# A minibinder for a TfoX N-terminal domain protein

The starting design is a 64-residue minibinder that lays its first helix against a TfoX N-terminal domain-containing protein from a Rhodospirillales bacterium. All structures and binding effects here are computed, not measured.

Target: MAGTHVADLQSLISRMAPKMGDGVRLECKRFFSGAAAYADGRIFMTLTPAGLALKLPEHGRATLMAAGGRPLRYFPNAPVKKEYVLCPSELGDEALAHWIALSVTFVQRKP

Starting design: QNKIGILILVYEEEYEGDDFYDEEETREVLSDLVYSLNPNLELIDVFAIKVKSRIIYFLIVRRK

Folding the sequences together gives this model.
Amino acid sequence: MAGTHVADLQSLISRMAPKMGDGVRLECKRFFSGAAAYADGRIFMTLTPAGLALKLPEHGRATLMAAGGRPLRYFPNAPVKKEYVLCPSELGDEALAHWIALSVTFVQRKP
Amino acid sequence: QNKIGILILVYEEEYEGDDFYDEEETREVLSDLVYSLNPNLELIDVFAIKVKSRIIYFLIVRRK
């Protein structure tokens, strides 16, 4: 069974791939009750019932929070996932491409 | 009446990969799941078995 989250995230990745530049392999896979995207095998984005979330460096998280982003919790009473921010629902494709590119760069540089 | 014990919780979902689960991100999600059920519980270990197109996690949990 293909979940709606997997299809939606794959569609997003397909739209964003031309905007990313060369040399990065993006993949989308099932991830618990949702989907996750990977850049060269490193998870950077999840789409779950909680929303669309990106791993970002601290400065990026602060900026996106100020622009309407929200903390990610995978379950109602769970801890906040410190490296992630839920994207505001009204981001356009160009803004979203910017944040995705920053996220991909962030996870590729981690140790 | 408080006592320390080991609980085993079973969590099952669809899995379409060939790799056996053992990634850090998945453990964090499972730890969050245990916490969301009861904040006095902590996940101390996970065993996973892939059966056909499903993965079954055995969550080893103890009371804090």

Binder V29 sits against the target's aromatic loop residues F31, F32, Y74 and F75, while binder Y11, E13, T26 and L30 gather around target F32. Salt bridges join binder E14 to target R30, binder E25 to target K55, and binder E28 and D32 to target K81. Each round alters the best design so far and is compared with it.

## 1. E28W

E28W reduces predicted target engagement relative to the starting design. Binder E28, on the first helix, forms a salt bridge with target K81, whereas the tryptophan variant has no reliable pose. A bulky indole may be hard to accommodate at this polar edge.

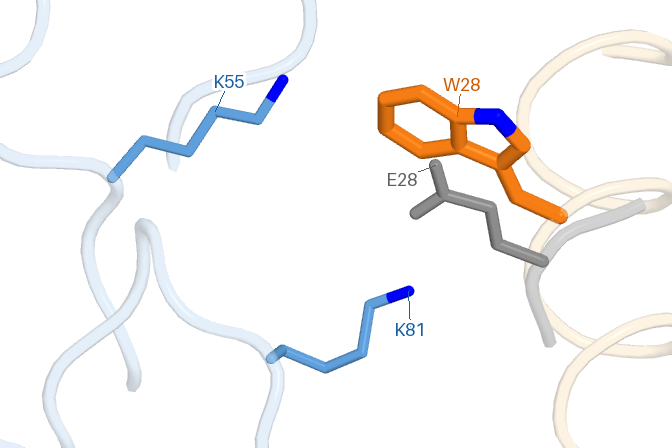
E28W near target K55 and K81, with the old side chain gray, the new one orange and target residues blue. Only one of the repeated predictions is pictured each time, with dashes for its possible hydrogen bonds; the text goes by what most predictions agree on, which may be fewer bonds.

## 2. E16L

After E16L, the binder is predicted to hold the target about as tightly as before. Neither side chain at this loop position makes a lasting contact. Elsewhere, binder S36 gains a hydrogen bond to the backbone of target P76, and binder E13 leaves target F32. The change is not kept.

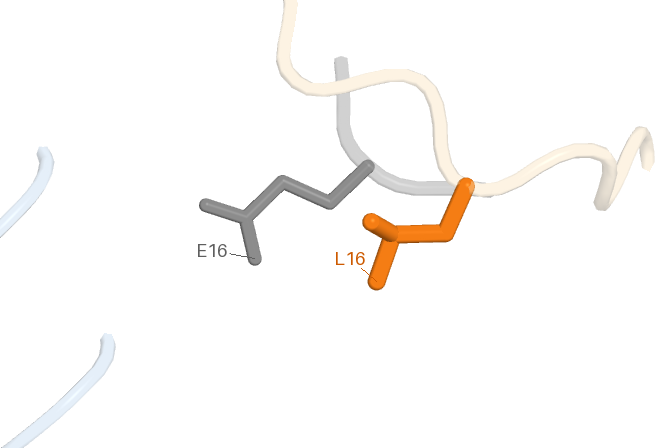
E16L, with the old binder laid onto the new pose and no target residue close enough to draw.

## 3. E13M+G17P

E13M+G17P renders the binder neither more nor less potent in the model. Methionine rests on target F32 as glutamate did, and binder loop position 17 stays out of steady contact. The starting design remains the best design so far.

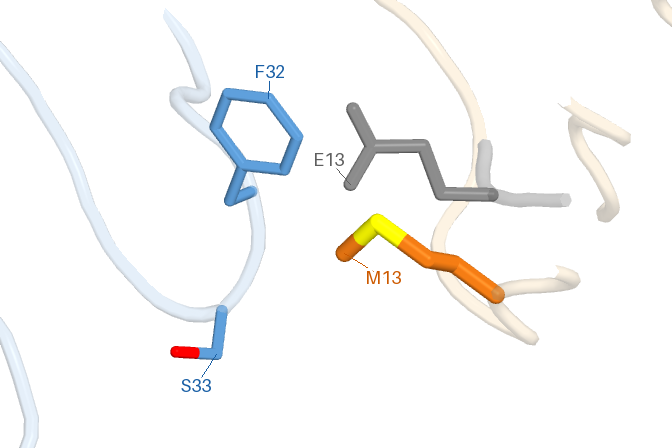
E13M beside target F32 and S33.

## 4. D32Y

With D32Y, predicted engagement falls sharply. Binder D32 lies against target F75 and A78 and pairs with target K81, but the variant cannot be placed with confidence. Tyrosine removes the charge and adds a large ring, and either could upset this end of the helix.

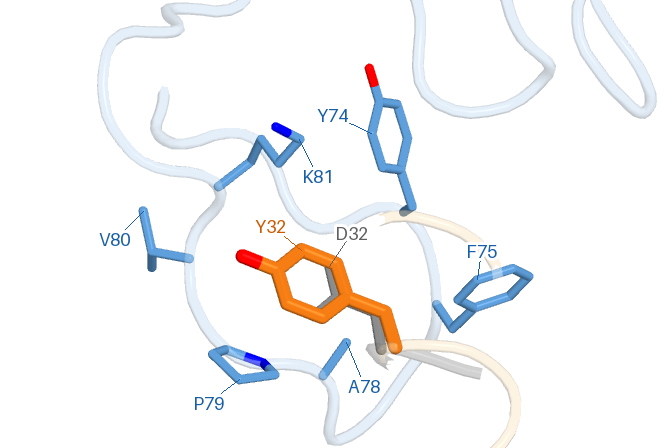
D32Y among target Y74, F75, A78, P79 and K81.

## 5. E28K

After E28K, the binder is expected to grip the target more tightly. The salt bridge to target K81 disappears and lysine makes no steady contact, so that bridge appears dispensable. Binder E25 also loses its bridge to target K55.

The gains lie elsewhere: binder F20 and D22 form backbone-to-backbone hydrogen bonds with target R30, and binder T26 bonds to the backbone of target F32. Releasing the bridges may let the binder settle differently. E28K is carried forward.

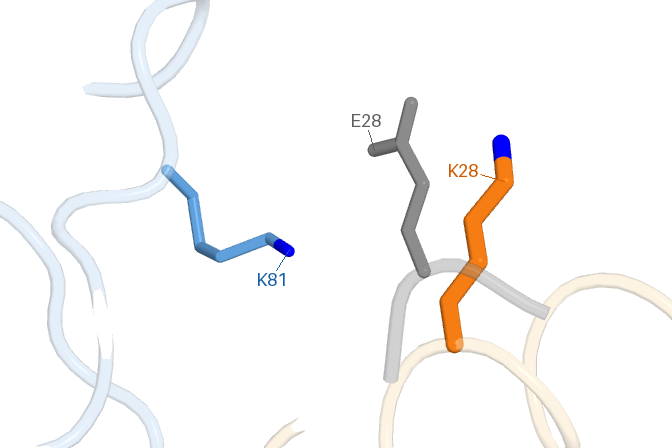
E28K near target K81.

## 6. E13Q+Y35F

E13Q+Y35F renders the binder less potent in the model. In the best design so far, binder E13 touches target R30 and F32 and forms a salt bridge with R30; neutral glutamine keeps only F32. On the helix, binder F35 spreads from target P79 onto N77 and A78, but the backbone bonds gained in round 5 vanish. Either change could be responsible.

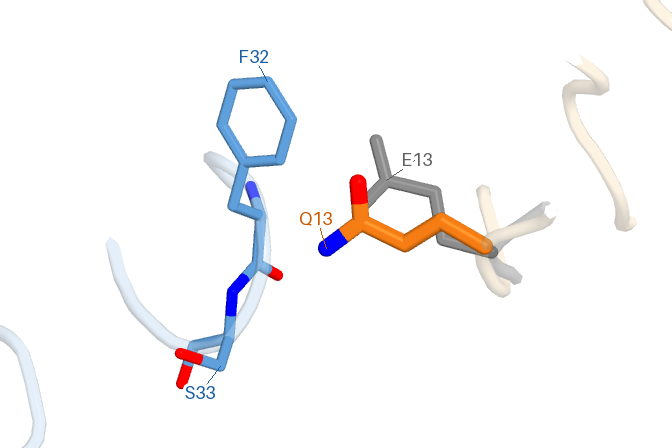
E13Q beside target F32 and S33, with the old binder laid onto the new pose.

## 7. E13D

Predicted engagement drops with E13D. Aspartate keeps the charge but loses the contacts with target R30 and F32, perhaps because it is too short in this arrangement of the loop. Binder L9 picks up target F32, while binder L33 loses it and binder E14 gives up a backbone hydrogen bond to target R30.

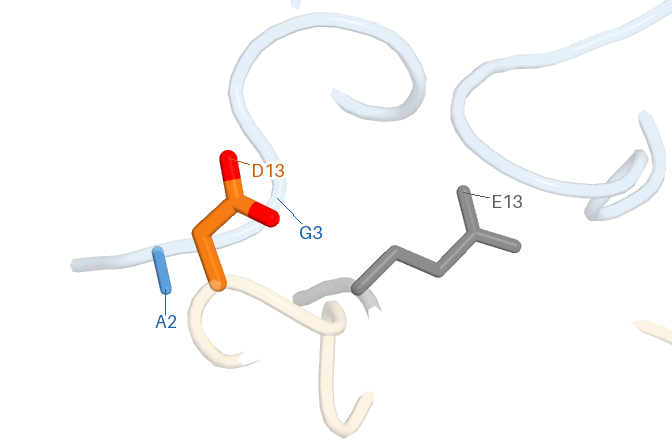
E13D near target A2 and G3, with the old binder laid onto the new pose.

## 8. E13L+F20W

After E13L+F20W, the modelled hold is much looser, and no dependable pose emerges. Leucine cannot reproduce binder E13's salt bridge with target R30. Tryptophan enlarges binder F20, which lies on target K29 and bonds to the R30 backbone, and may crowd that pairing.

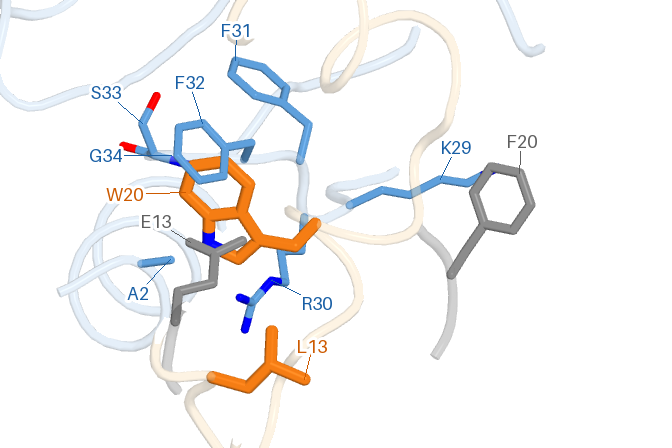
E13L+F20W near target K29, R30, F31 and F32, with the variant laid onto the earlier pose.

## 9. E16M+D22E

E16M+D22E lowers predicted potency and leaves the pose uncertain. Binder E16 has no steady contact, whereas binder D22 pairs with the backbone of target R30 and both touches and hydrogen-bonds to target Y38. The longer glutamate is therefore the likelier cause, though it is not tested alone.

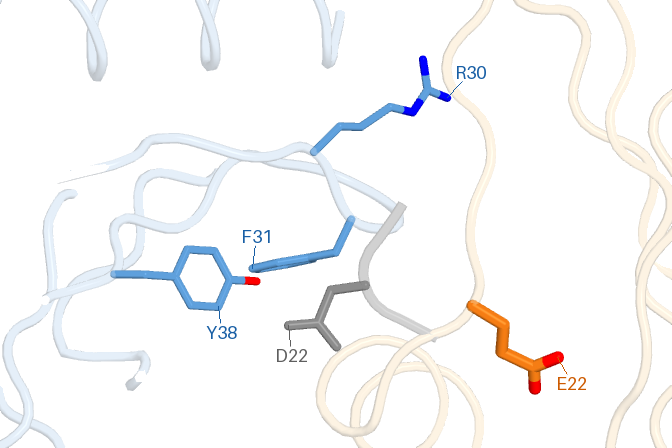
D22E near target R30, F31 and Y38, with the variant laid onto the earlier pose.

## 10. E25V+S36G

Computed engagement is greatly reduced by E25V+S36G, with no trustworthy pose. Binder E25 leans on target F31 and I43, while binder S36 only grazes target F75, P76 and A78. Valine may not reach as far as glutamate, and both new residues are poor helix formers, so the helix itself could suffer.

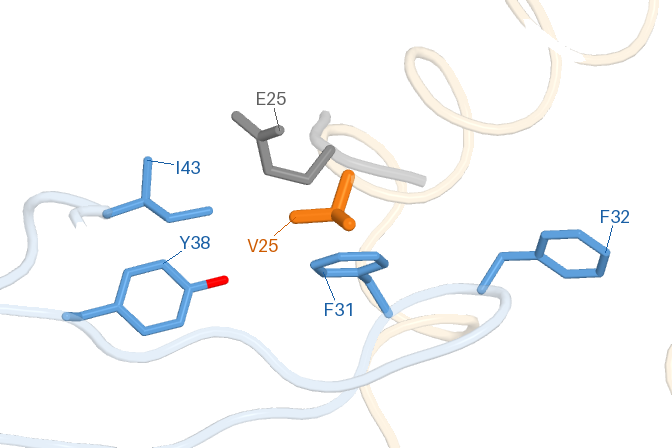
E25V near target F31, F32, Y38 and I43, with the variant laid onto the earlier pose.

## 11. D18E+F20H

After D18E+F20H, the binder is predicted to hold on far more loosely, and its placement is unresolved. Binder D18 has no lasting contact to lose. Histidine puts a more polar ring where binder F20 meets target K29, possibly unsettling the backbone pairing with target R30.

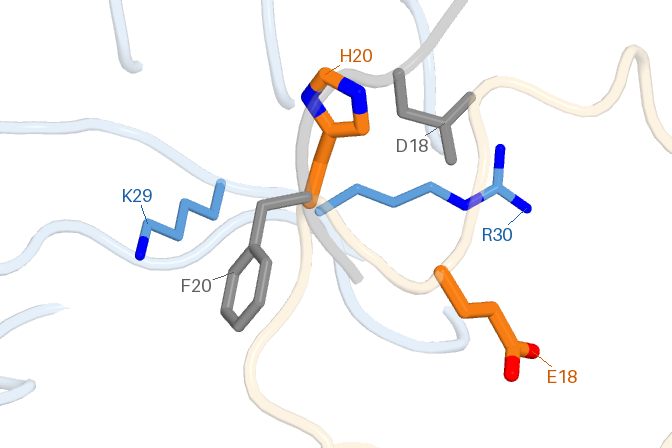
D18E+F20H near target K29 and R30, with the variant laid onto the earlier pose.

## 12. F20L+D32W

F20L+D32W renders the binder far less potent in the model, without a credible pose. Leucine replaces the ring on target K29, and tryptophan removes the aspartate paired with target K81. The result echoes D32Y and suggests that binder position 32 dislikes large aromatics, although F20L may contribute.

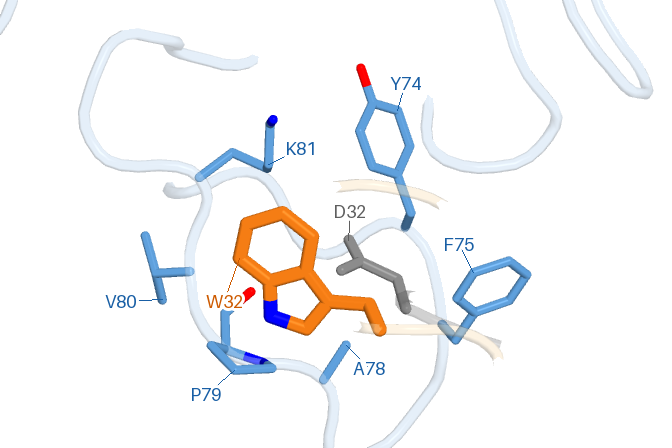
D32W among target Y74, F75, A78, P79 and K81.

## 13. D19V+F20P

D19V+F20P improves predicted engagement. Binder D19 has no steady contact, but valine nestles against target V6, C28, K29 and R30 and makes a backbone hydrogen bond to R30. Proline retains F20's contact with target K29 and its backbone pairing with R30. Plausibly, valine supplies a nonpolar anchor while proline stiffens the loop.

Binder L9 and Y21 gain contacts with target F32 and F31, respectively, and binder Y11 bonds to the F32 backbone. Binder E13 loses target F32, E14 its backbone bond to target R30, and D22 its packing on target Y38. Both changes are kept.

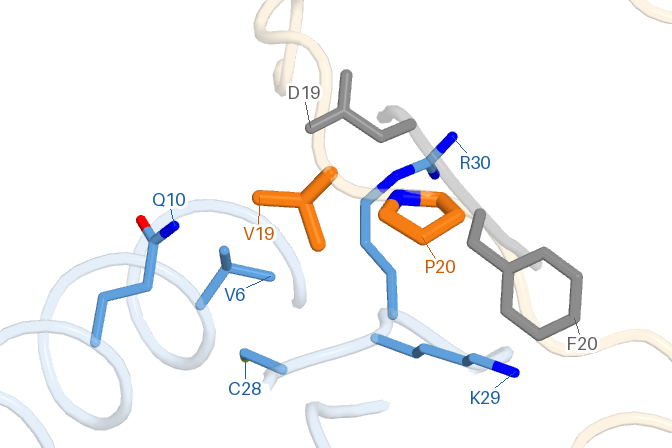
D19V+F20P against target V6, Q10, C28, K29 and R30.

## 14. D22Y+L30K

After D22Y+L30K, the expected hold is much weaker, and no convincing pose is found. Binder D22 touches target K29 and hydrogen-bonds to Y38 and the R30 backbone, in a space that may not fit tyrosine. Lysine brings a charge to where binder L30 covers the nonpolar ring of target F32.

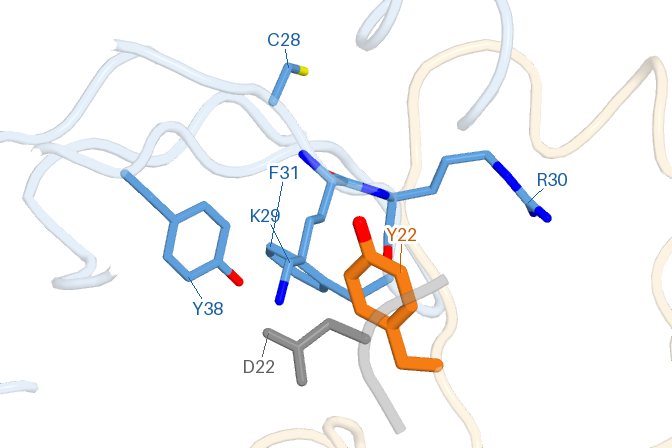
D22Y near target K29, R30, F31 and Y38, with the variant laid onto the earlier pose.

## 15. V19K+V29A

V19K+V29A makes the binder much less potent in the model, with its pose in doubt. Lysine at binder position 19 would bring a positive charge close to target K29 and R30. Alanine trims binder V29, which fills space against target F31, Y74 and F75. Either could account for the loss.

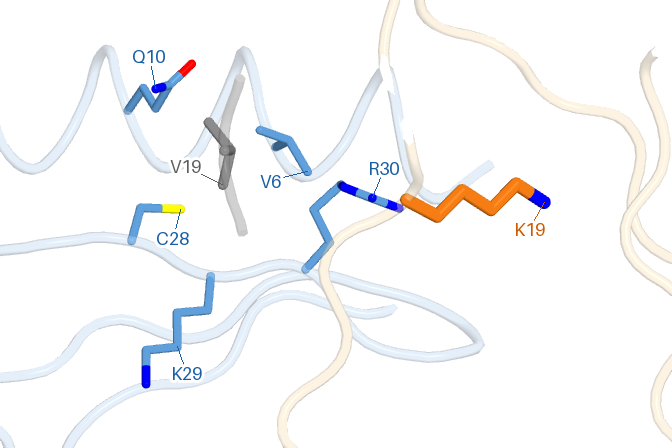
V19K near target V6, C28, K29 and R30, with the variant laid onto the earlier pose.

## 16. E14N+E25L

Predicted engagement rises with E14N+E25L. Binder E14 only brushes target M1, and asparagine makes no steady contact. Leucine meets target F31 and I43 just as binder E25 did, but a nonpolar, helix-friendly side chain probably suits them better. The two effects are not separated, and both changes are carried forward.

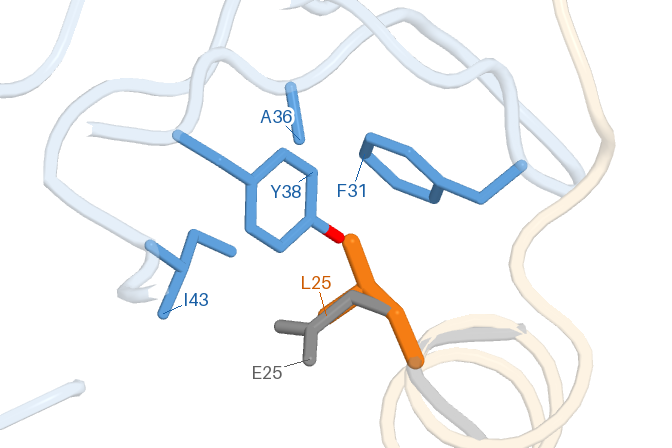
E25L against target F31, A36, Y38 and I43.

## 17. Y15L+L25A

After Y15L+L25A, the modelled grip is far looser, and the binder has no well-defined placement. Binder Y15 lies on target V6 and R30, and binder L25 on target F31 and I43. Both replacements are smaller and may leave these surfaces poorly covered.

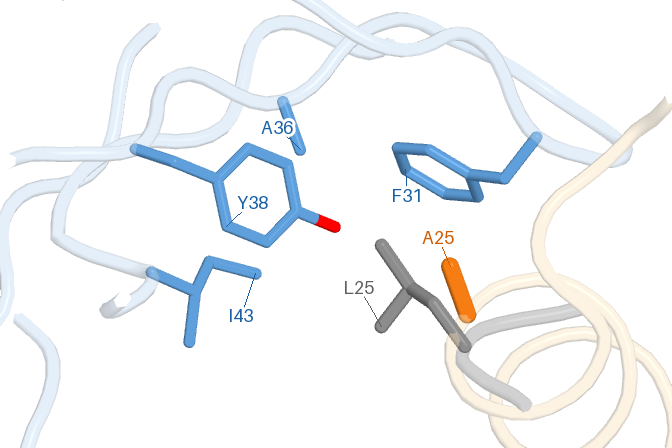
L25A near target F31, A36, Y38 and I43, with the variant laid onto the earlier pose.

## 18. Y11R+E13D

Y11R+E13D renders the binder more potent in the model. Arginine on the binder's first strand takes over tyrosine's contact with target F32, where a cation–π interaction is possible. Aspartate preserves the salt bridge with target R30, unlike in round 7, so its effect seems to depend on the surrounding residues.

Binder S36 loses a hydrogen bond to the backbone of target P76, and the contacts do not clearly explain the gain. Both changes are kept.

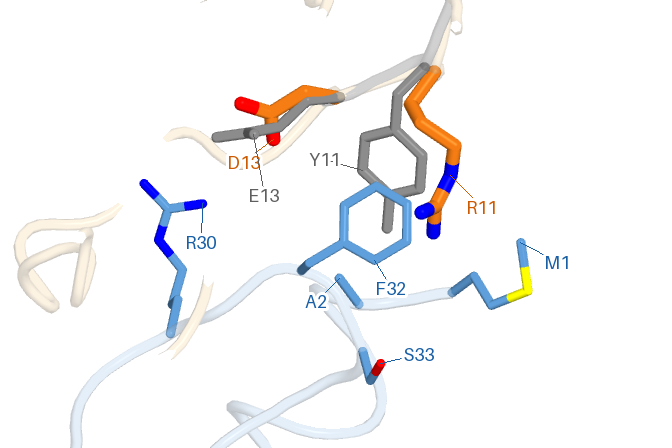
Y11R+E13D near target R30, F32 and S33.

## 19. E16D+Y21I

E16D+Y21I sharply reduces predicted engagement and yields no reliable pose. Binder E16 has no steady contact, while binder Y21 lies across target R30 and F31. Losing that broad ring is the more likely cause, though the pair is only tried together.

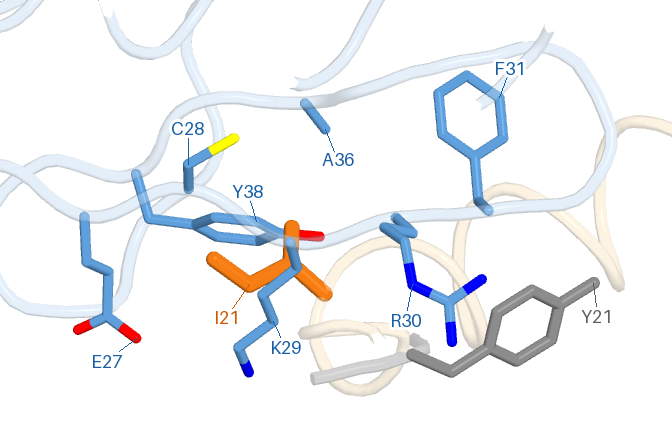
Y21I near target K29, R30, F31 and Y38, with the variant laid onto the earlier pose.

## The final design and what the target favors

The best design overall comes from round 18 and carries Y11R+E13D+E14N+D19V+F20P+E25L+E28K. It is predicted to bind far better than the start, with a confidently modelled interface.

Final design: QNKIGILILVREDNYEGDVPYDEELTRKVLSDLVYSLNPNLELIDVFAIKVKSRIIYFLIVRRK

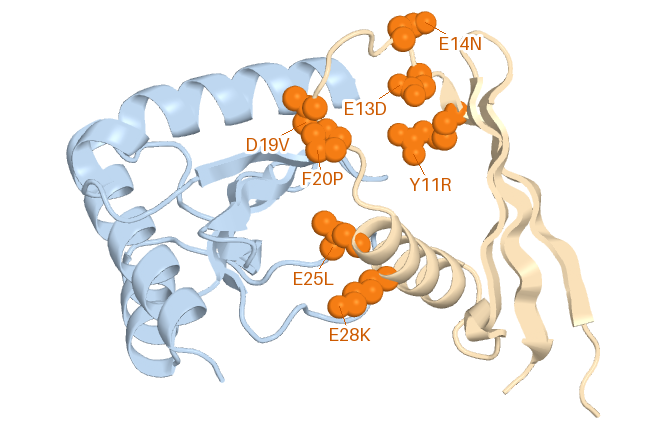
The final complex, with the target pale blue, the binder pale orange and side chains that differ from the start as orange spheres.

The predictions favor largely nonpolar cover for the target's aromatic loops. Binder L9, R11, T26, L30, L33 and Y57 surround target F32, binder V29 meets target F31, F32, Y74 and F75, and binder L25 covers target F31 and I43.

They also favor a loop that pairs with the backbone of target R30, using nonpolar valine at binder position 19, proline at 20 and a short aspartate at 22 that also bonds to target Y38. Binder Y15 and Y21 lay rings on target R30, and an acid at position 13 pairs with its charge. Near target K81, the preference is for aspartate at binder position 32, while position 28 does better with lysine than with glutamate.

The clearest things to avoid are large aromatics at binder positions 28 and 32. Evidence from paired changes also argues, less firmly, against smaller side chains at 15, 21, 25 and 29, larger ones at 22, and lysine at 19 or 30.